# Substitutions in a nanobody directed at a VOC domain-containing protein

Target, a VOC domain-containing protein or one domain of it: MKFICPLIVVDDIEASKKFYTKILGQEITMDFGANVTFAESFAIQSKSSWTGFVDKPASDIRYQGNDAELYFEEEEFDVFVERLKTYEVKYVHPVIEHAWGQRVVRFYDPDMHIIEVGESMMNVCRRFHAEGMTVEEIVTRTMFPKEVVTMFLEEE

Starting nanobody: QVQLVESGGGVVQAGGSLRLSCAASGSISHSVFLAWYRQAPGNVRRLVAAISSRRGKKNYEDSVRGRFTISRDNAENTVSLQMNSLKPEDTAIYYCNVIRLFPHYGGYSESWGQGTQVTVSS

Modelled complex:
């Protein structure tokens, strides 16, 4: 058995296409109208077509369960966070920082699916270095191998 | 955890070439660090070459720069080391290393091969 694609159900395909392309920068890689695939990795399906596929009434399709998420990684986390403020999205929580230094933010898509955007660990290492931390201090804080931390600080 | 198996080692004359291969038991497409290390008798294991997953940037130990080339094949789940202009000083056990980060959980996985012997005779 091979995993191919997670799918989420949306009320308005065009609103969701705008959300995932404009806010999350995802490329549409296939568009069948009622089904749209992004980044060759995940898809949205119209609610109206979904009722036929699962043989369930529209009232059985429920949102805001808070029991699943789509996770994205951002190389320019501060730029993204400032840009996100220009949209009227509903936050699950504000930006938080994990003990190992990664910053994350969670917010809802148009149909109240949870979206998480996490700071890339390369950006975490570069941010800590710009704050004056040594390689050894970054290794201690992130608990990542020294070779990985060194590589992240040397990439352009 | 991915299992790694090295191959392609052997005995070669100085100035010769070898290609080492590292076969992974699973996907390496999400690995952030893929590397070859070597250990000469009585010495510590040292980095020879590494490749990052993000931009494919390659780093080499100074003594092998221009002679060795690291590469990856995500479709075949392999990491390779092309070794040209081999010198007796290159004699060592060569180890493949792969690291994947799990930022959401604050951890990583690290896998090592069992090693392959390279012997360069003068």
């Amino acid at each position: 058995m091979k995993f191919i694609c997670p799918l989420i159900v949306v009320d308005d395909i065009e609103a969701s296409k705008k959300f995932y392309t404009k806010i999350l920068g995802q490329e549409i890689t296939m568009d069948f109208g009622a089904n749209v695939t992004f980044a060759e990795s995940f898809a949205i399906q119209s609610k109206s077509s979904w009722t036929g596929f699962v043989d369930k009434p529209a009232s059985d399709i429920r949102y805001q369960g808070n029991d699943a998420e789509l996770y994205f990684e951002e190389e320019e986390f501060d730029v993204f966070v400032e840009r996100l403020k220009t949209y009227e999205v509903k936050y699950v929580h504000p930006v938080i920082e994990h003990a190992w230094g990664q910053r994350v933010v969670r917010f809802y898509d148009p149909d109240m699916h949870i979206i998480e955007v996490g700071e890339s660990m390369m950006n975490v290492c570069r941010r800590f270095h710009a704050e004056g931390m040594t390689v050894e201090e970054i290794v201690t804080r992130t608990m990542f191998p020294k070779e990985v931390v060194t590589m992240f600080l040397e990439e352009e | 955890q991915v299992q790694l198996v090295e191959s392609g080692g052997g005995v070669v004359q100085a100035g010769g070439s070898l290609r080492l291969s590292c076969a992974a038991s699973g996907s390496i497409s999400h690995s952030v660090f893929l590397a070859w290390y070597r250990q000469a008798p009585g010495n510590v294991r040292r980095l020879v070459a590494a490749i990052s997953s993000r931009r494919g940037k390659k780093n080499y130990e100074d003594s092998v720069r221009g002679r060795f080339t690291i590469s990856r094949d995500n479709a075949e789940n392999t990491v390779s080391l092309q070794m040209n202009s081999l010198k007796p000083e290159d004699t060592a056990i060569y180890y493949c290393n792969v690291i994947r980060l799990f930022p959401h959980y604050g951890g990583y996985s690290e896998s090592w091969g069992q090693g392959t012997q390279v012997t360069v005779s003068s």

Both chains are numbered sequentially, without an antibody numbering scheme. Every structure and change in binding described here is computed rather than measured.

The site combines a largely hydrophobic patch of the target (M121, F144, P145, V148, M151 and F152) with acidic neighbors. The binder lays V32 and F33 of CDR1 and I99, L101 and Y108 of CDR3 on this patch, while CDR2 makes polar contacts with target E75 and E154 to E156. The starting nanobody is the first lead.

## K to L at position 57, G to L at 106 and 107, Y to H at 108

In this mutant, predicted target binding is greatly diminished. No reliable pose emerges. In the lead, binder K57 hydrogen-bonds to the backbone of target E154, and binder Y108 rests on target F144 and P145. Leucines may also restrict CDR3 where glycines let it bend, but the effects cannot be separated.

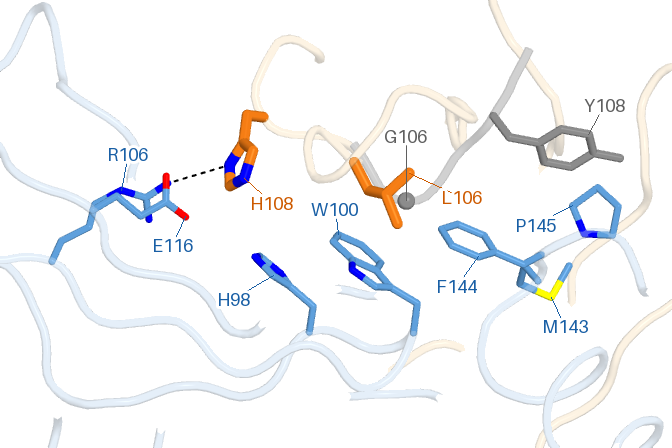
G to L at 106 and Y to H at 108 near target W100, F144 and P145, with old side chains gray, new ones orange and target residues blue. Here and below, any dashes link polar atoms that lie close in one sampled model; only those that persist from model to model count as bonds in the text.

## S to N at position 52, I to L at 99, L to N at 101, Y to H at 105

In the modelled complex, this mutant binds about as favorably as the current lead, which stays. Polar N101 retains only target F144 from the leucine's hydrophobic contacts, and binder L99 loses target V148. Binder N52 trades a hydrogen bond to target E155 for contact with F152, and binder N59 gains one to target E154. Gains may offset losses.

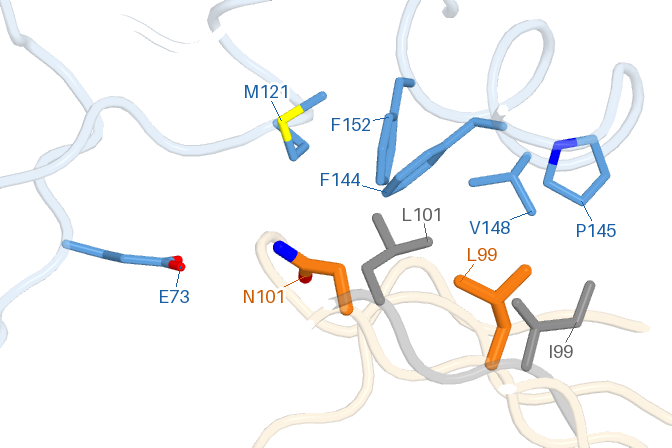
L to N at 101 and I to L at 99, with target M121, F144, P145, V148 and F152.

## L to I at position 101

For this substitution, the model expects binding to fall. Isoleucine keeps target M121 and F144 but loses V148 and F152. It branches closer to the backbone than leucine and, in this setting, apparently covers less of the patch. L101 stays.

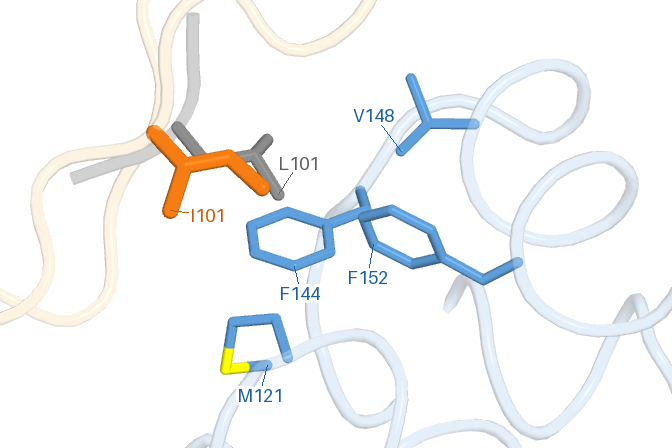
L to I at 101, with target M121, F144, V148 and F152.

## L to I at position 101, P to G at 103

Versus the current lead, this mutant is predicted to be much the weaker binder. It has no dependable pose. Binder P103 normally lies against target M121 and makes a backbone hydrogen bond to target W100. Since isoleucine alone costs less, glycine probably adds to the damage, perhaps by loosening a loop that proline holds in shape.

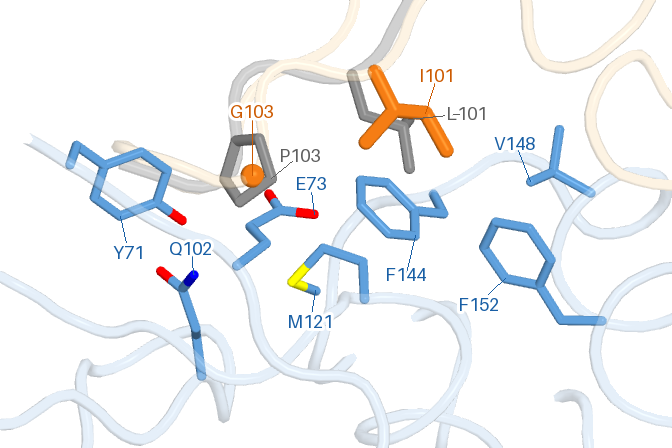
L to I at 101 and P to G at 103, with target Y71, E73, M121 and F144.

## N to L at position 59

The predicted effect on affinity is negligible. In CDR2, asparagine only grazes target E154, whereas leucine settles against target M151. The pairing is chemically suitable but brings no evident gain here, and N59 stays.

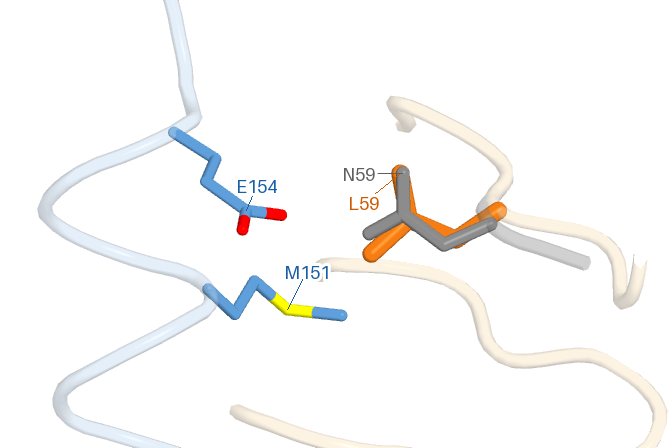
N to L at 59, with target M151 and E154.

## F to L at position 33, Y to H at 105

Per the model, this pair probably impairs recognition of the target severely. No trustworthy pose is found. Binder F33 spans target E147, V148 and M151, while binder Y105 hardly reaches target W100. H105 has already appeared in a tolerated mutant, so suspicion falls on the loss of the broad ring at 33, without proof.

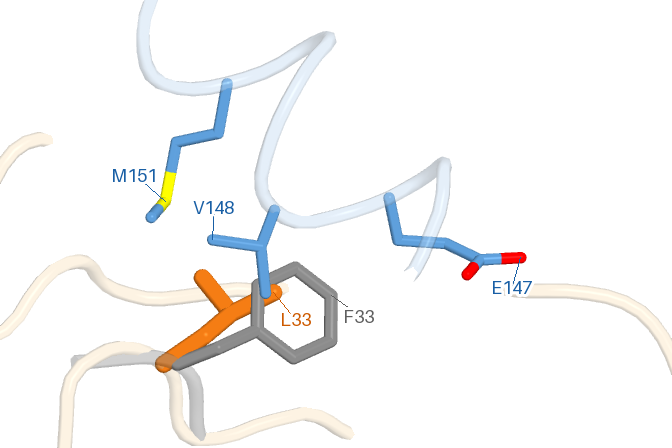
F to L at 33, laid onto the lead's pose, with target E147, V148 and M151.

## Y to I at position 105

In this mutant, predicted target binding is enhanced. Both side chains merely brush target W100, so the contacts do not explain the gain. The I105 mutant becomes the current lead.

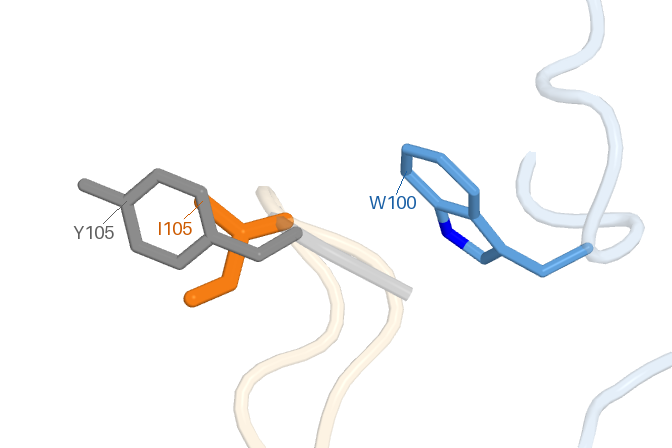
Y to I at 105, with target W100.

## R to K at position 54, N to D at 59

In the modelled complex, this mutant binds about as favorably as the current lead. Lysine preserves the arginine's salt bridge to target E75, while binder D59 brings a negative charge near target E154. Any repulsion seems small or compensated. Neither substitution is kept.

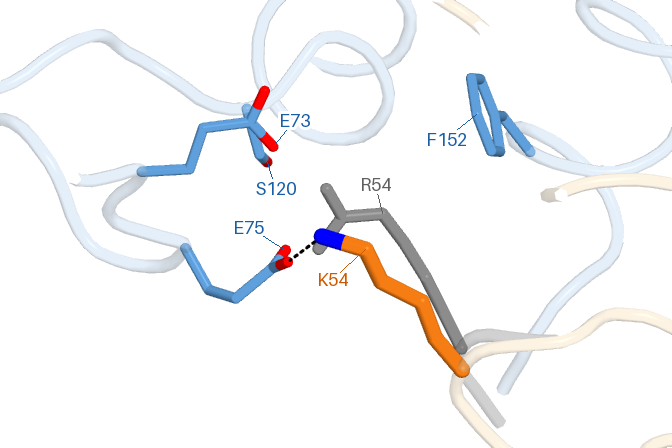
R to K at 54, with target E73, E75, S120 and F152.

## V to Y at position 32, F to M at 33, N to E at 59, G to W at 106

For this combination, the model expects binding to fall. Binder Y32 adds target M151, F152 and a hydrogen bond to E155, and binder W106 spreads across target W100, M121, F144 and their neighbors. However, binder M33 retains only target M151, and binder E59 approaches the like-charged target E154.

Binder I99 also loses target P145, L101 loses F144, and P103 loses its hydrogen bond. The bulky newcomers may displace more useful contacts than they supply. The lead is unchanged.

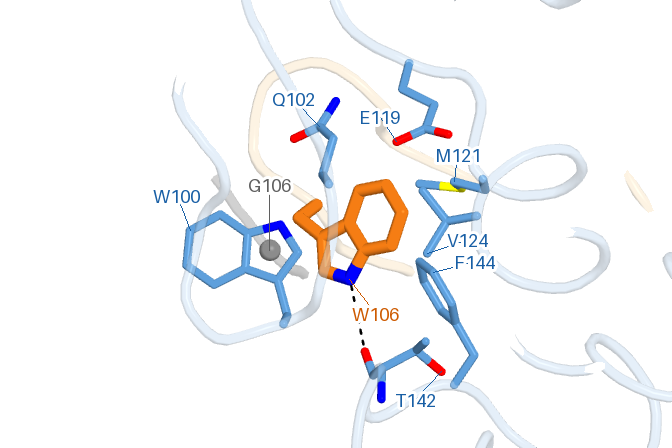
G to W at 106, with target W100, Q102, M121, T142 and F144.

## L to I at position 101, G to R at 107

Versus the current lead, this mutant is predicted to be the stronger binder. Binder I101 now matches the leucine's contacts in this lead, target M121, F144 and F152. Binder R107, like the glycine, scarcely meets target F144, and binder F33 loses target V148.

These contacts offer no clear reason for the gain. Isoleucine was unfavorable alone, so its fit may depend on R107 or I105. Both substitutions are carried forward.

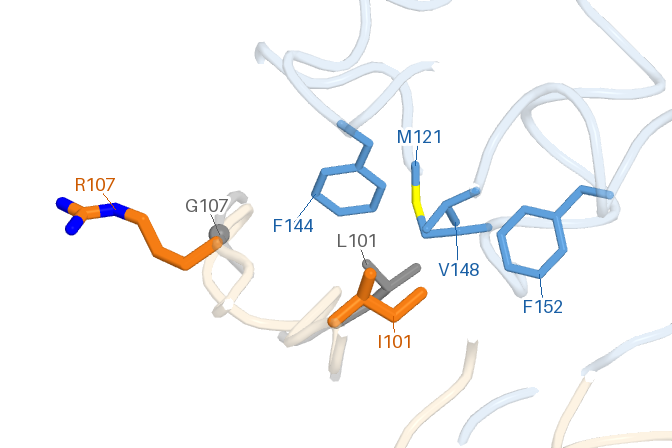
L to I at 101 and G to R at 107, with target M121, F144, V148 and F152.

## F to K at position 33

The predicted effect on affinity is detrimental. The ring lies against target E147, but lysine shifts to target M151 and forms no salt bridge. Binder I99 loses target P145, and binder E110 comes close to the like-charged target E147. A flexible side chain appears to be a poor replacement for the flat ring, and F33 stays.

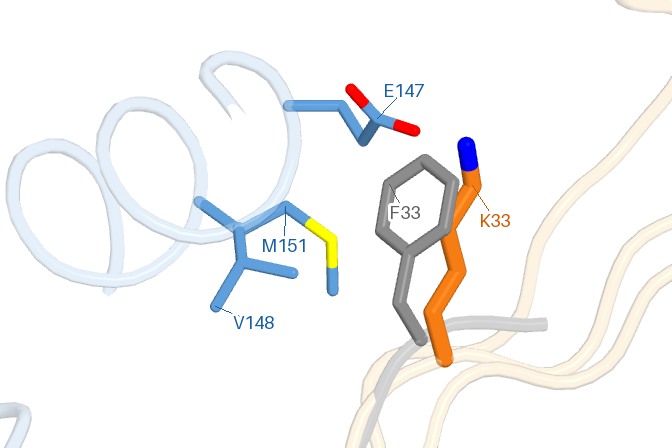
F to K at 33, with target E147, V148 and M151.

## S to I at position 31, G to D at 56, K to V at 57, N to L at 59

Per the model, this combination probably enhances recognition of the target. Binder V57 gives up the lysine's backbone hydrogen bond and lies against target E154 and E156. Binder L59 reaches target M151 and E154, where asparagine had no lasting contact. Binder I31 makes no stable contact, and D56 just skims target E156.

Elsewhere, binder V32 gains target F152, F33 regains V148, and R55 meets M122. The hydrogen bond from binder S52 to target E155 and the salt bridge from binder R54 to target E75 both disappear. Better packing plausibly outweighs these losses, though no single substitution can take the credit. All four enter the lead.

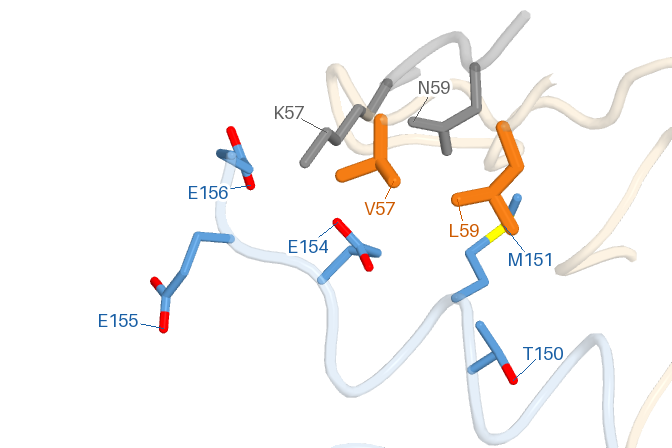
K to V at 57 and N to L at 59, with target M151, E154, E155 and E156.

## I to P at position 51

In this mutant, predicted target binding is sharply diminished. Binder I51 itself has only marginal contact with target M151, and proline has none. Yet binder V32 loses target F152, F33 loses V148 and S52 loses M151, while binder S52 and S53 gain hydrogen bonds to target E155. Proline, rigid and lacking an amide hydrogen, probably distorts the strand entering CDR2. I51 stays.

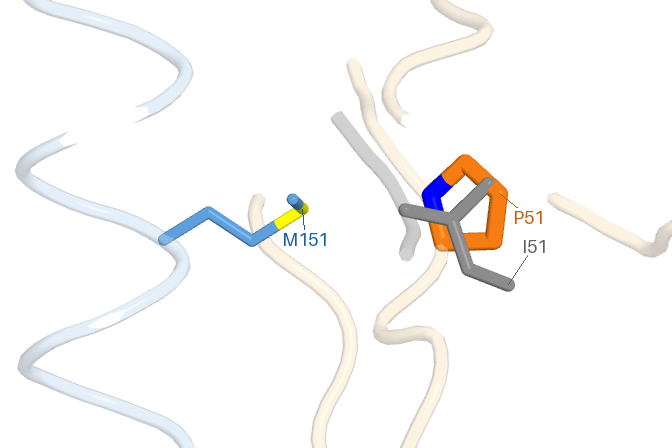
I to P at 51, with target M151.

## L to T at position 59

In the modelled complex, this mutant binds less favorably than the current lead. Threonine hydrogen-bonds to target E154 but gives up the leucine's packing on M151 and E154, and binder R55 loses its hydrogen bond to the backbone of target M151. Leucine made little difference earlier, so its value seems to depend on the surrounding substitutions. L59 stays.

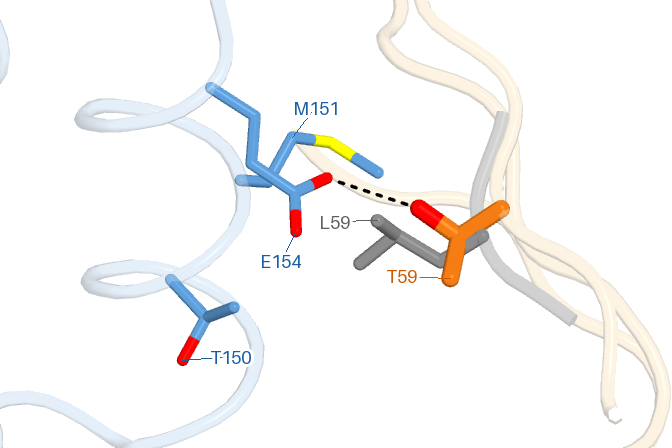
L to T at 59, with target T150, M151 and E154.

## S to R at position 52, I to T at 101, G to Y at 106, Y to F at 108

For this combination, the model expects binding to fall steeply. No convincing pose results. Binder R52 and Y106 add bulk beside target M151 and W100, respectively, T101 puts a hydroxyl where isoleucine meets the hydrophobic patch, and F108 removes one from the ring beside target P145. The cause cannot be isolated, and none is kept.

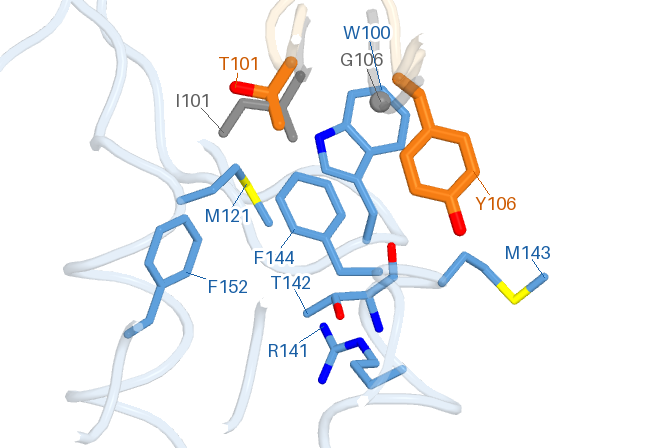
G to Y at 106 and I to T at 101, with target W100, M121, F144 and F152.

## What the target asks of a binder

The best design overall carries I31, D56, V57, L59, I101, I105 and R107. It has a confidently modelled interface and is predicted to bind far better than the starting nanobody.

Final sequence: QVQLVESGGGVVQAGGSLRLSCAASGSISHIVFLAWYRQAPGNVRRLVAAISSRRDVKLYEDSVRGRFTISRDNAENTVSLQMNSLKPEDTAIYYCNVIRIFPHIGRYSESWGQGTQVTVSS

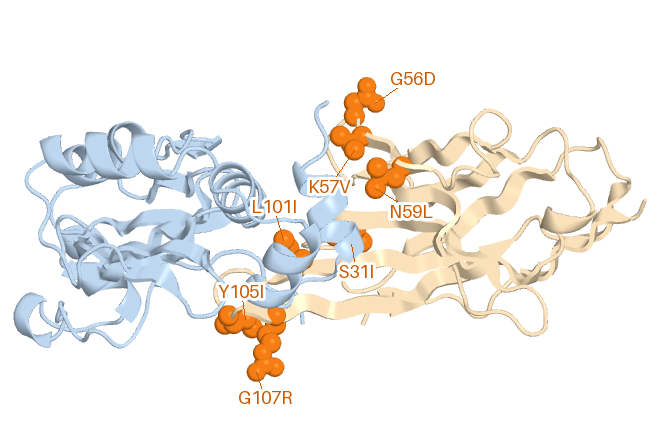
The final complex, with the target pale blue, the binder pale orange and side chains that differ from the start as orange spheres.

The predictions favor close hydrophobic coverage of the target's patch. On the binder, this means an aromatic ring at 33 against target E147, V148 and M151, and aliphatic side chains at 32, 99 and 101, with the choice of leucine or isoleucine at 101 depending on context. Binder P103 supplies a backbone hydrogen bond to target W100, and Y108 covers target P145. Isoleucine is favored over tyrosine at 105, for reasons the contacts leave open.

Along the acidic edge, the favored arrangement packs binder V57 and L59 against target E154, with L59 also on M151. Binder R55 hydrogen-bonds to the target backbone and forms a salt bridge with target E156.

The predictions argue against proline at 51, lysine at 33, threonine at 59 and probably glycine at 103. Large residues at 106 appear only in unfavorable combinations and warrant caution. On this surface, a new hydrogen bond seems a poor trade when it costs established packing.